The target is a bacterial YlxR domain-containing protein.

Target sequence: MAEKHVPIRSCVVCRTRRPKHELVRIVRRPDGRVELDPEQKKPGRGAYLCPRPACWNLKKAFPRLQRALRTELDAEARAALAAWADRVQQRVAERSDA

Starting binder: GPYLEPDSEFTDLVNGSMERADKIYGEGKKITKKQAKKVFDSIVKDIKKENDNYEFDEKEFFDDFVFMLKEDGLLQ

Modelled complex:
């Protein structure tokens, strides 16, 4: 059987092309809510970020996410993204200690 | 797949335009809005050639491309 090509997406911050499953998906659901979608199964319009600290600089990421998702990010969405950004930075720090 | 989805347009139209502009005008070179339009139109032509049933808001995605050029300091 022929192997299926993996869908490619680019990070909205660094623009690097990667297999879709290597990126963190942020989704605007049909009801307008913006959420993290790390399993990539939620319905709606998606935008993608690399799982690297540089791409989770929220000053850079928020305007680009708002443009890509065609919506402003409310306080709940911003807080969820900030919490995820902290986890990305902690994951890198743990690897450096190893 | 072979057609655009809502969350693939940044990759195919906007980032694709950024990449083509780099190829044509040089990496890191500022371009005018006129030059950006020519690049974007060439990307749209290529996508429509392979995806004849695609409908998308060309003006909106061109504005996104211009936004990204501004964010990267590449717009004259």
């Amino acid at each position: 059987m022929a192997e299926k090509h993996v869908p490619i997406r680019s990070c909205v911050v660094c623009r690097t092309r990667r297999p879709k499953h290597e990126l963190v998906r942020i989704v605007r659901r049909p009801d307008g809510r913006v959420e993290l979608d790390p399993e990539q199964k939620k319905p709606g319009r998606g935008a993608y970020l690399c799982p690297r600290p540089a791409c989770w600089n929220l000053k850079k990421a928020f305007p680009r996410l708002q443009r890509a998702l065609r919506t402003e990010l409310d306080a709940e969405a911003r807080a969820a993204l900030a919490a995820w950004a902290d986890r990305v930075q902690q994951r890198v720090a743990e690897r450096s200690d190893a | 797949g072979p057609y655009l989805e809502p969350d693939s347009e940044f990759t195919d139209l906007v980032n694709g335009s950024m990449e083509r502009a780099d190829k044509i005008y040089g990496e890191g070179k500022k371009i005018t809005k006129k030059q950006a339009k020519k690049v974007f139109d060439s990307i749209v032509k290529d996508i429509k050639k392979e995806n004849d049933n695609y409908e998308f808001d060309e003006k909106e995605f061109f504005d996104d491309f211009v936004f990204m050029l501004k964010e990267d300091g590449l717009l004259q």

All structures and binding effects described here were computed, not measured.

The first mutant carried D12Y, in helix 1 of the binder, where Asp12 had no lasting contact with the target. When this replacement was introduced, predicted binding improved. Tyr12 lay against the target's Arg17, suggesting that a ring could use a surface the short aspartate had left uncovered. This mutant became the parent, the design on which further replacements were made.

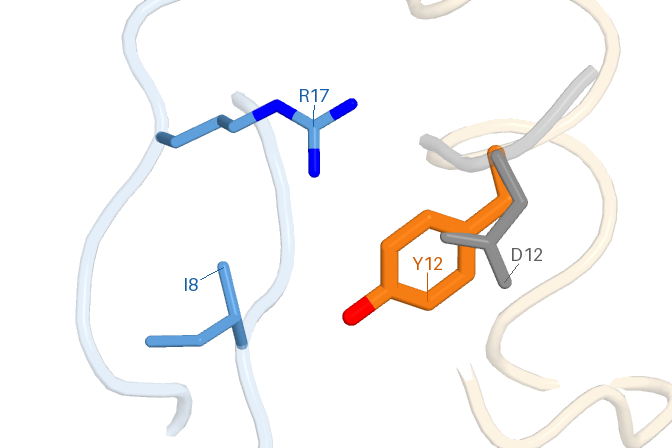
D12Y beside target Ile8 and Arg17, with the old side chain in gray, the new one in orange and target residues in blue. The close-ups each come from a single predicted structure, whose polar contacts are dashed; the discussion ignores those that don't recur across predictions.

F61L+F67D changed helix 3, where Phe61 rested on the target's Arg70, and Phe67 on its Pro63 and Arg67. With this pair, affinity was expected to fall sharply. No reliable bound structure emerged. Lost aromatic packing was a plausible cause, although the replacements could not be judged separately. The parent was kept.

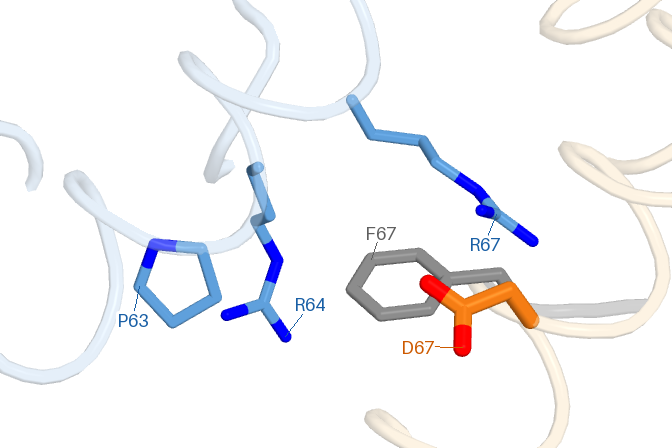
F67D, overlaid on the parent's pose, near target Pro63, Arg64 and Arg67.

D72R reversed the charge of Asp72, which formed salt bridges with the target's Arg15 and Arg64. The mutant was modelled as a far worse binder than the parent and was dropped. It could not be placed with confidence, probably because a positive side chain now faced positive partners.

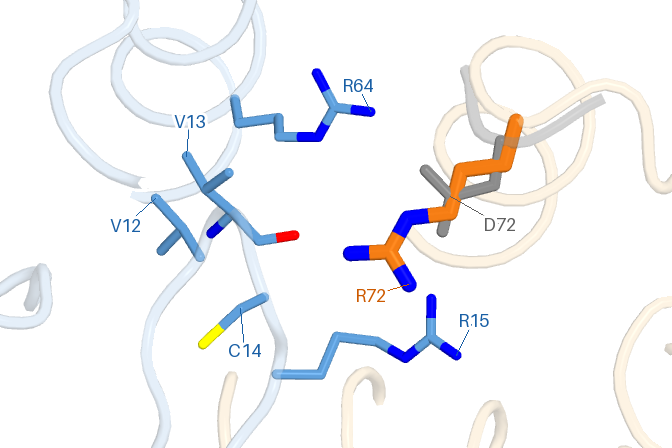
D72R, overlaid on the parent's pose, with target residues including Arg15 and Arg64.

S8E+F67D altered Ser8, which touched the target's Arg9, along with Phe67 and its packing against target Pro63 and Arg67. The combination appeared to impair predicted binding severely and was set aside. Its binding geometry was uncertain. The recurring F67D was a likely cause, though it had not been tested alone.

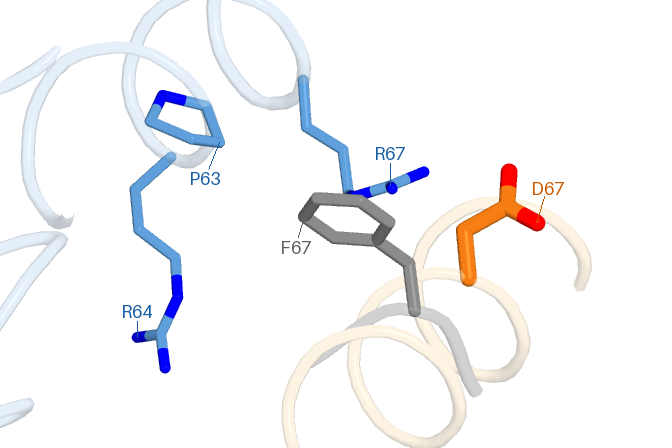
F67D beside target Pro63, Arg64 and Arg67.

F10D replaced the helix 1 phenylalanine that sat against the target's Val12 and Ala68. When it entered the parent, computed binding declined steeply, and it was not kept. No convincing complex was found. These nonpolar neighbours would presumably offer a carboxylate nothing in return for the water it had to shed.

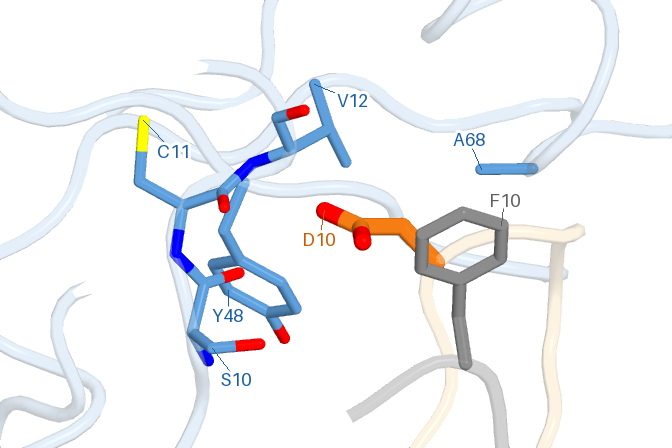
F10D, overlaid on the parent's pose, with target residues including Val12 and Ala68.

E5D+I43V shortened Glu5, a loop residue salt-bridged to the target's Arg9, and Ile43, a helix 2 residue with no steady target contact. Affinity was predicted to increase, and this mutant became the parent. Asp5 only grazed Arg9, and Val43 stayed out of the interface. The binder's Pro6 gained packing on target Arg45, while its Asp7 lost packing on Arg9. The loop may have settled differently, but the contacts did not clearly explain the gain.

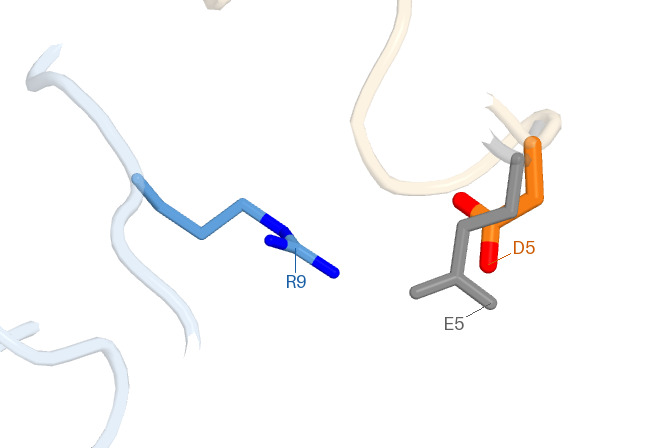
E5D beside target Arg9.

In D7Q+M18D, the original Asp7 formed salt bridges with the target's Arg9, Lys20 and Arg25 and hydrogen bonds with its Tyr48 and Gly46 backbone. The binder's Met18 leaned on target Arg15. This mutant was a much poorer predicted binder than the parent and was discarded. No dependable pose was obtained. Neutral glutamine could not have preserved the salt bridges, though losing methionine may also have mattered.

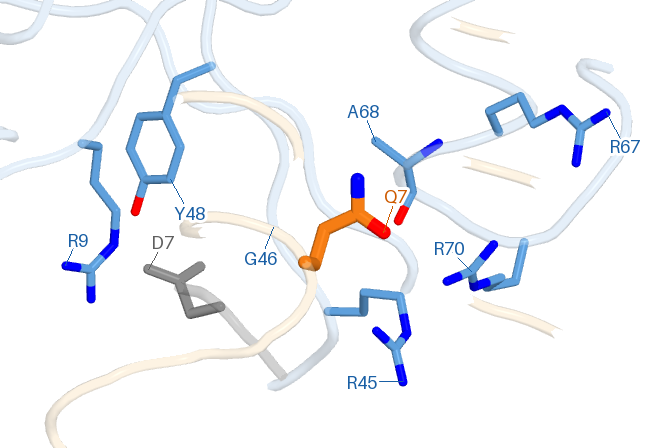
D7Q, overlaid on the parent's pose, with target residues including Arg9, Gly46 and Tyr48.

S8D+M18E put acids in place of Ser8 and Met18, which lay against the target's Arg9 and Arg15, respectively. The pair appeared to weaken modelled binding greatly, so the parent stood. Without a trustworthy complex the cause remained open, but adding negative charge near arginines was evidently not enough.

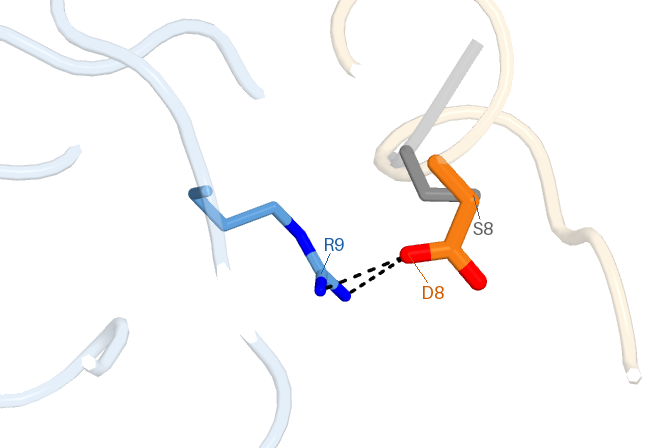
S8D beside target Arg9.

D5A+F67I changed Asp5, at the edge of the target's Arg9, and Phe67, which in this parent spanned target Pro63, Arg64 and Arg67. When both were introduced, predicted binding declined, and neither was retained. Ala5 made no stable contact, and Ile67 reached only Arg67. The binder's Glu71 gained salt bridges to Arg64 and Arg67, while its Asp64 lost the bridge to Arg67. Isoleucine may have covered this patch less well than a flat ring.

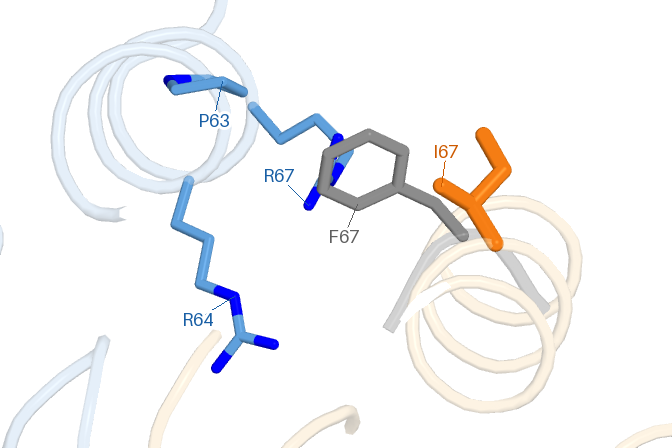
F67I beside target Pro63, Arg64 and Arg67.

S42E added a charge at Ser42 in helix 2, which had no regular partner on the target. Affinity was expected to stay about the same. Glu42 found no partner either, consistent with a position away from the interface, and the parent kept its serine.

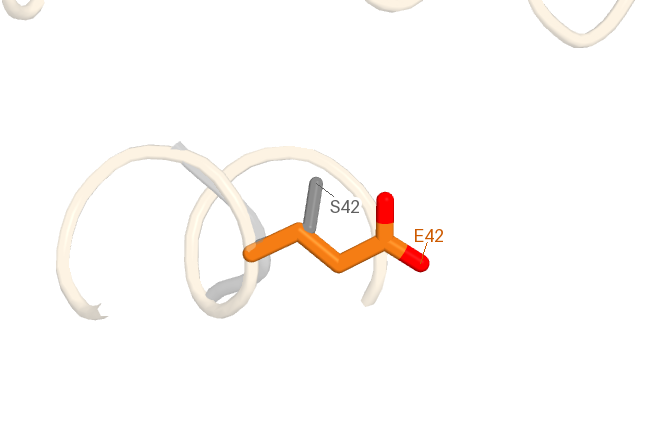
S42E, with no target residue close enough to be drawn.

F10W enlarged the ring that Phe10 presented to the target's Val12 and Ala68. The mutant was a better predicted binder than the parent and took its place. Trp10 kept those contacts and also reached target Arg67. Nearby, the binder's Glu71 gained a salt bridge to target Arg64, while its Phe67 lost contact with Pro63 and Arg64. Together with F10D, this suggested that the site rewarded a broad, largely nonpolar side chain.

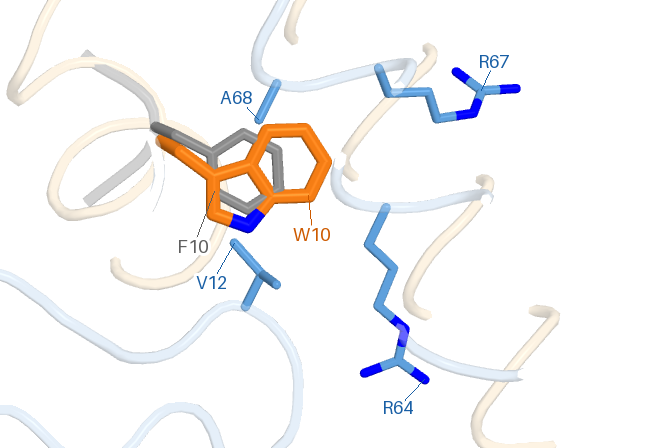
F10W among target Val12, Arg64, Arg67 and Ala68.

T11Q lengthened Thr11, which nestled against the target's Arg9 and Ser10 and hydrogen-bonded to both the side chain and backbone of that serine. The replacement appeared to damage computed binding badly and was rejected. Gln11 bonded to the backbone of target Ile8, Arg9 and Ser10, but no longer to the serine side chain. The binder's Tyr12 lost a hydrogen bond to the Ile8 backbone, and its Asn15 lost packing on Ser10. Compact threonine probably fitted without disturbing its neighbours.

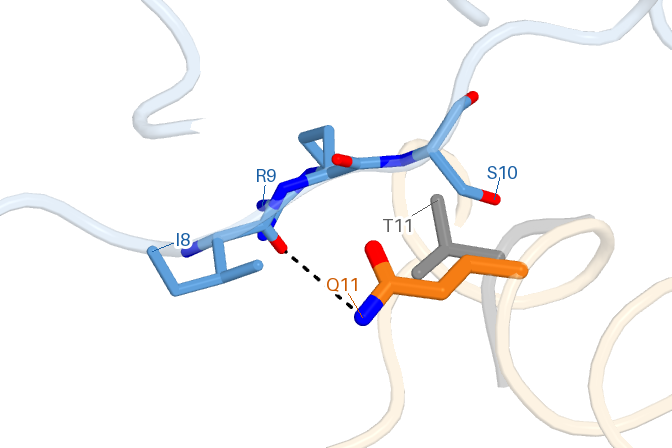
T11Q beside target Ile8, Arg9 and Ser10.

E9Q+M68E neutralised Glu9, salt-bridged to the target's Arg45, and placed a charge at Met68, which lay along target Arg15 and Arg64. With these in the parent, predicted binding dropped heavily, and neither was carried forward. Gln9 lost its contact, and the binder's Asp7 lost its bridge to target Arg9. Glu68 did form salt bridges with Arg15 and Arg64, a reminder that new ion pairs need not outweigh what a mutant gives up.

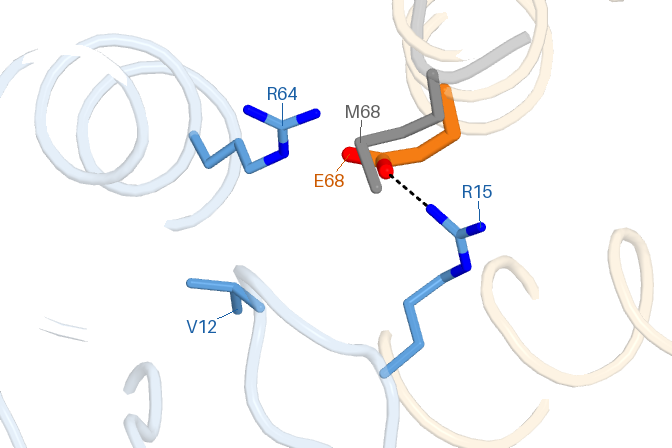
M68E near target Val12, Arg15 and Arg64.

D7E+D64N extended Asp7, which bridged the target's Arg9 and Arg25, and neutralised Asp64, which bridged target Arg67 and Arg70. Affinity was expected to decrease, and the parent remained. Glu7 still engaged target Arg25, Gly46 and Tyr48 but let go of Arg9, while Asn64 held only Arg67, through packing and a hydrogen bond. New salt bridges from the binder's Asp5 and Glu9 apparently did not make up for these losses.

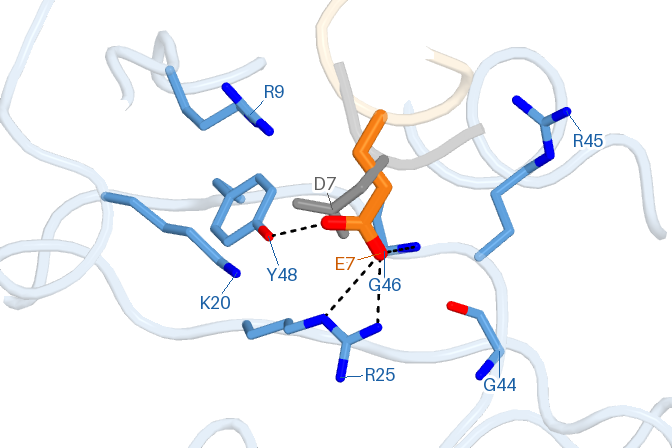
D7E with target residues including Arg9, Arg25, Gly46 and Tyr48.

M68D changed only Met68, with its packing on the target's Arg15 and Arg64. The mutant was modelled as a much weaker binder than the parent, and methionine stayed. Asp68 scarcely reached Arg64, and the binder's Glu71 lost its salt bridge to that residue. Arginine has a hydrocarbon stem as well as a charged tip, and a flexible nonpolar side chain seemed to suit this spot better than an acid.

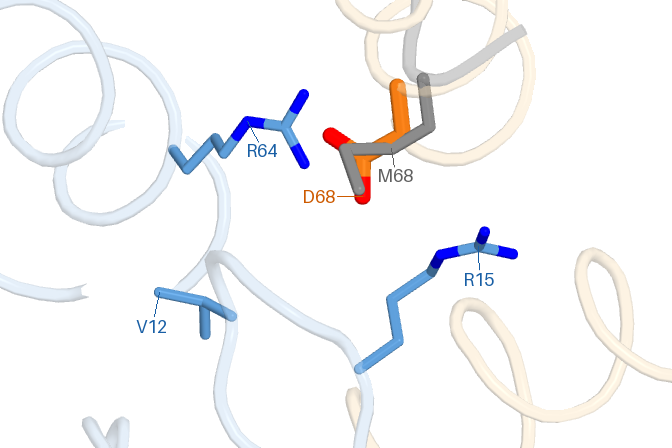
M68D near target Val12, Arg15 and Arg64.

D64Q+E71Y exchanged two helix 3 acids: Asp64, paired with the target's Arg67 and Arg70, and Glu71, paired with target Arg64. The combination appeared to impair predicted binding drastically and was dropped. No credible bound arrangement emerged. Removing two negative charges from beside this arginine cluster was a likely reason, though their shares could not be separated.

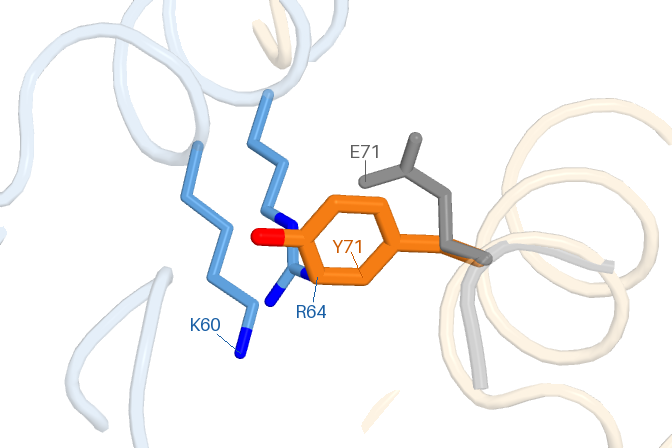
E71Y, overlaid on the parent's pose, near target Lys60 and Arg64.

F61L on its own replaced the ring that rested on the target's Arg70. When it was introduced, computed binding held roughly steady, and the parent was kept. Leu61 merely brushed Arg70, so that packing seemed dispensable. This pointed to F67D as the main cause of the earlier loss with F61L+F67D, although the parent had since changed.

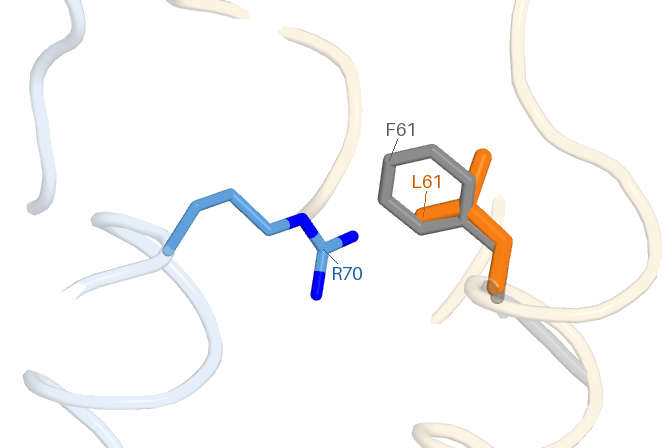
F61L beside target Arg70.

W10P+M68Y replaced Trp10, which covered the target's Val12, Arg67 and Ala68, and Met68, which lay on target Arg15 and Arg64. Affinity was predicted to fall steeply, and neither replacement was kept. Pro10 touched only Ala68, and Tyr68 only Arg64. The binder's Tyr12 and Asn15 also lost hydrogen bonds to the target's backbone. Besides covering less surface, proline may have distorted helix 1.

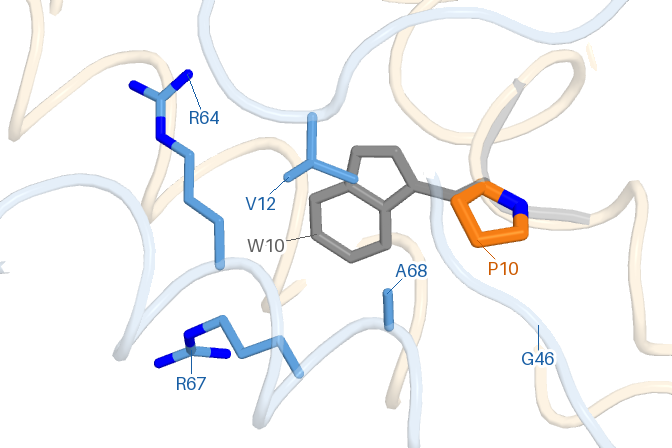
W10P with target residues including Val12, Arg67 and Ala68.

The best design overall carried E5D+F10W+D12Y+I43V. It was predicted to bind far better than the starting binder, with a confidently modelled interface.

Final binder: GPYLDPDSEWTYLVNGSMERADKIYGEGKKITKKQAKKVFDSVVKDIKKENDNYEFDEKEFFDDFVFMLKEDGLLQ

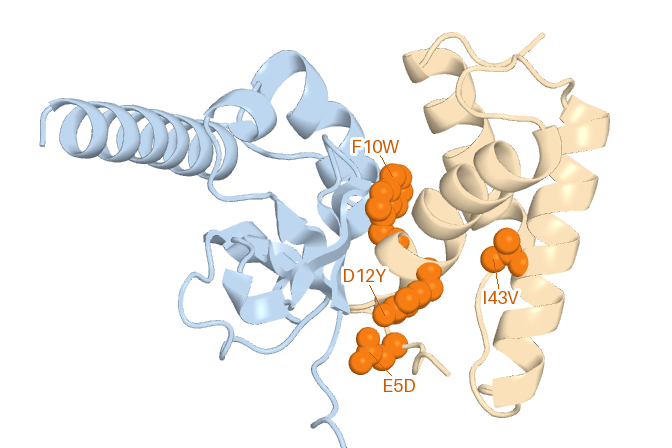
The final complex, with the target in pale blue, the binder in pale orange and the side chains that differ from the start as orange spheres.

The predictions favoured a binder that met this arginine-rich surface with both well-placed acids and nonpolar packing. The main acids were Asp7, facing target Arg9 and Arg25; Asp64, facing target Arg67 and Arg70; and Asp72, facing target Arg15 and Arg64, with Glu9 and Glu71 adding further bridges. Of these, only Asp72 was changed alone. Packing was best served by a large aromatic at binder position 10, tyrosine at 12, methionine at 68 and probably phenylalanine at 67 and methionine at 18, while a compact threonine at 11 suited target Ser10. Binder positions 42 and 61 tolerated the replacements tried. The predictions disfavoured reversing or neutralising the interface acids, lengthening Thr11, and trading nonpolar contacts for acids simply because an arginine lay nearby.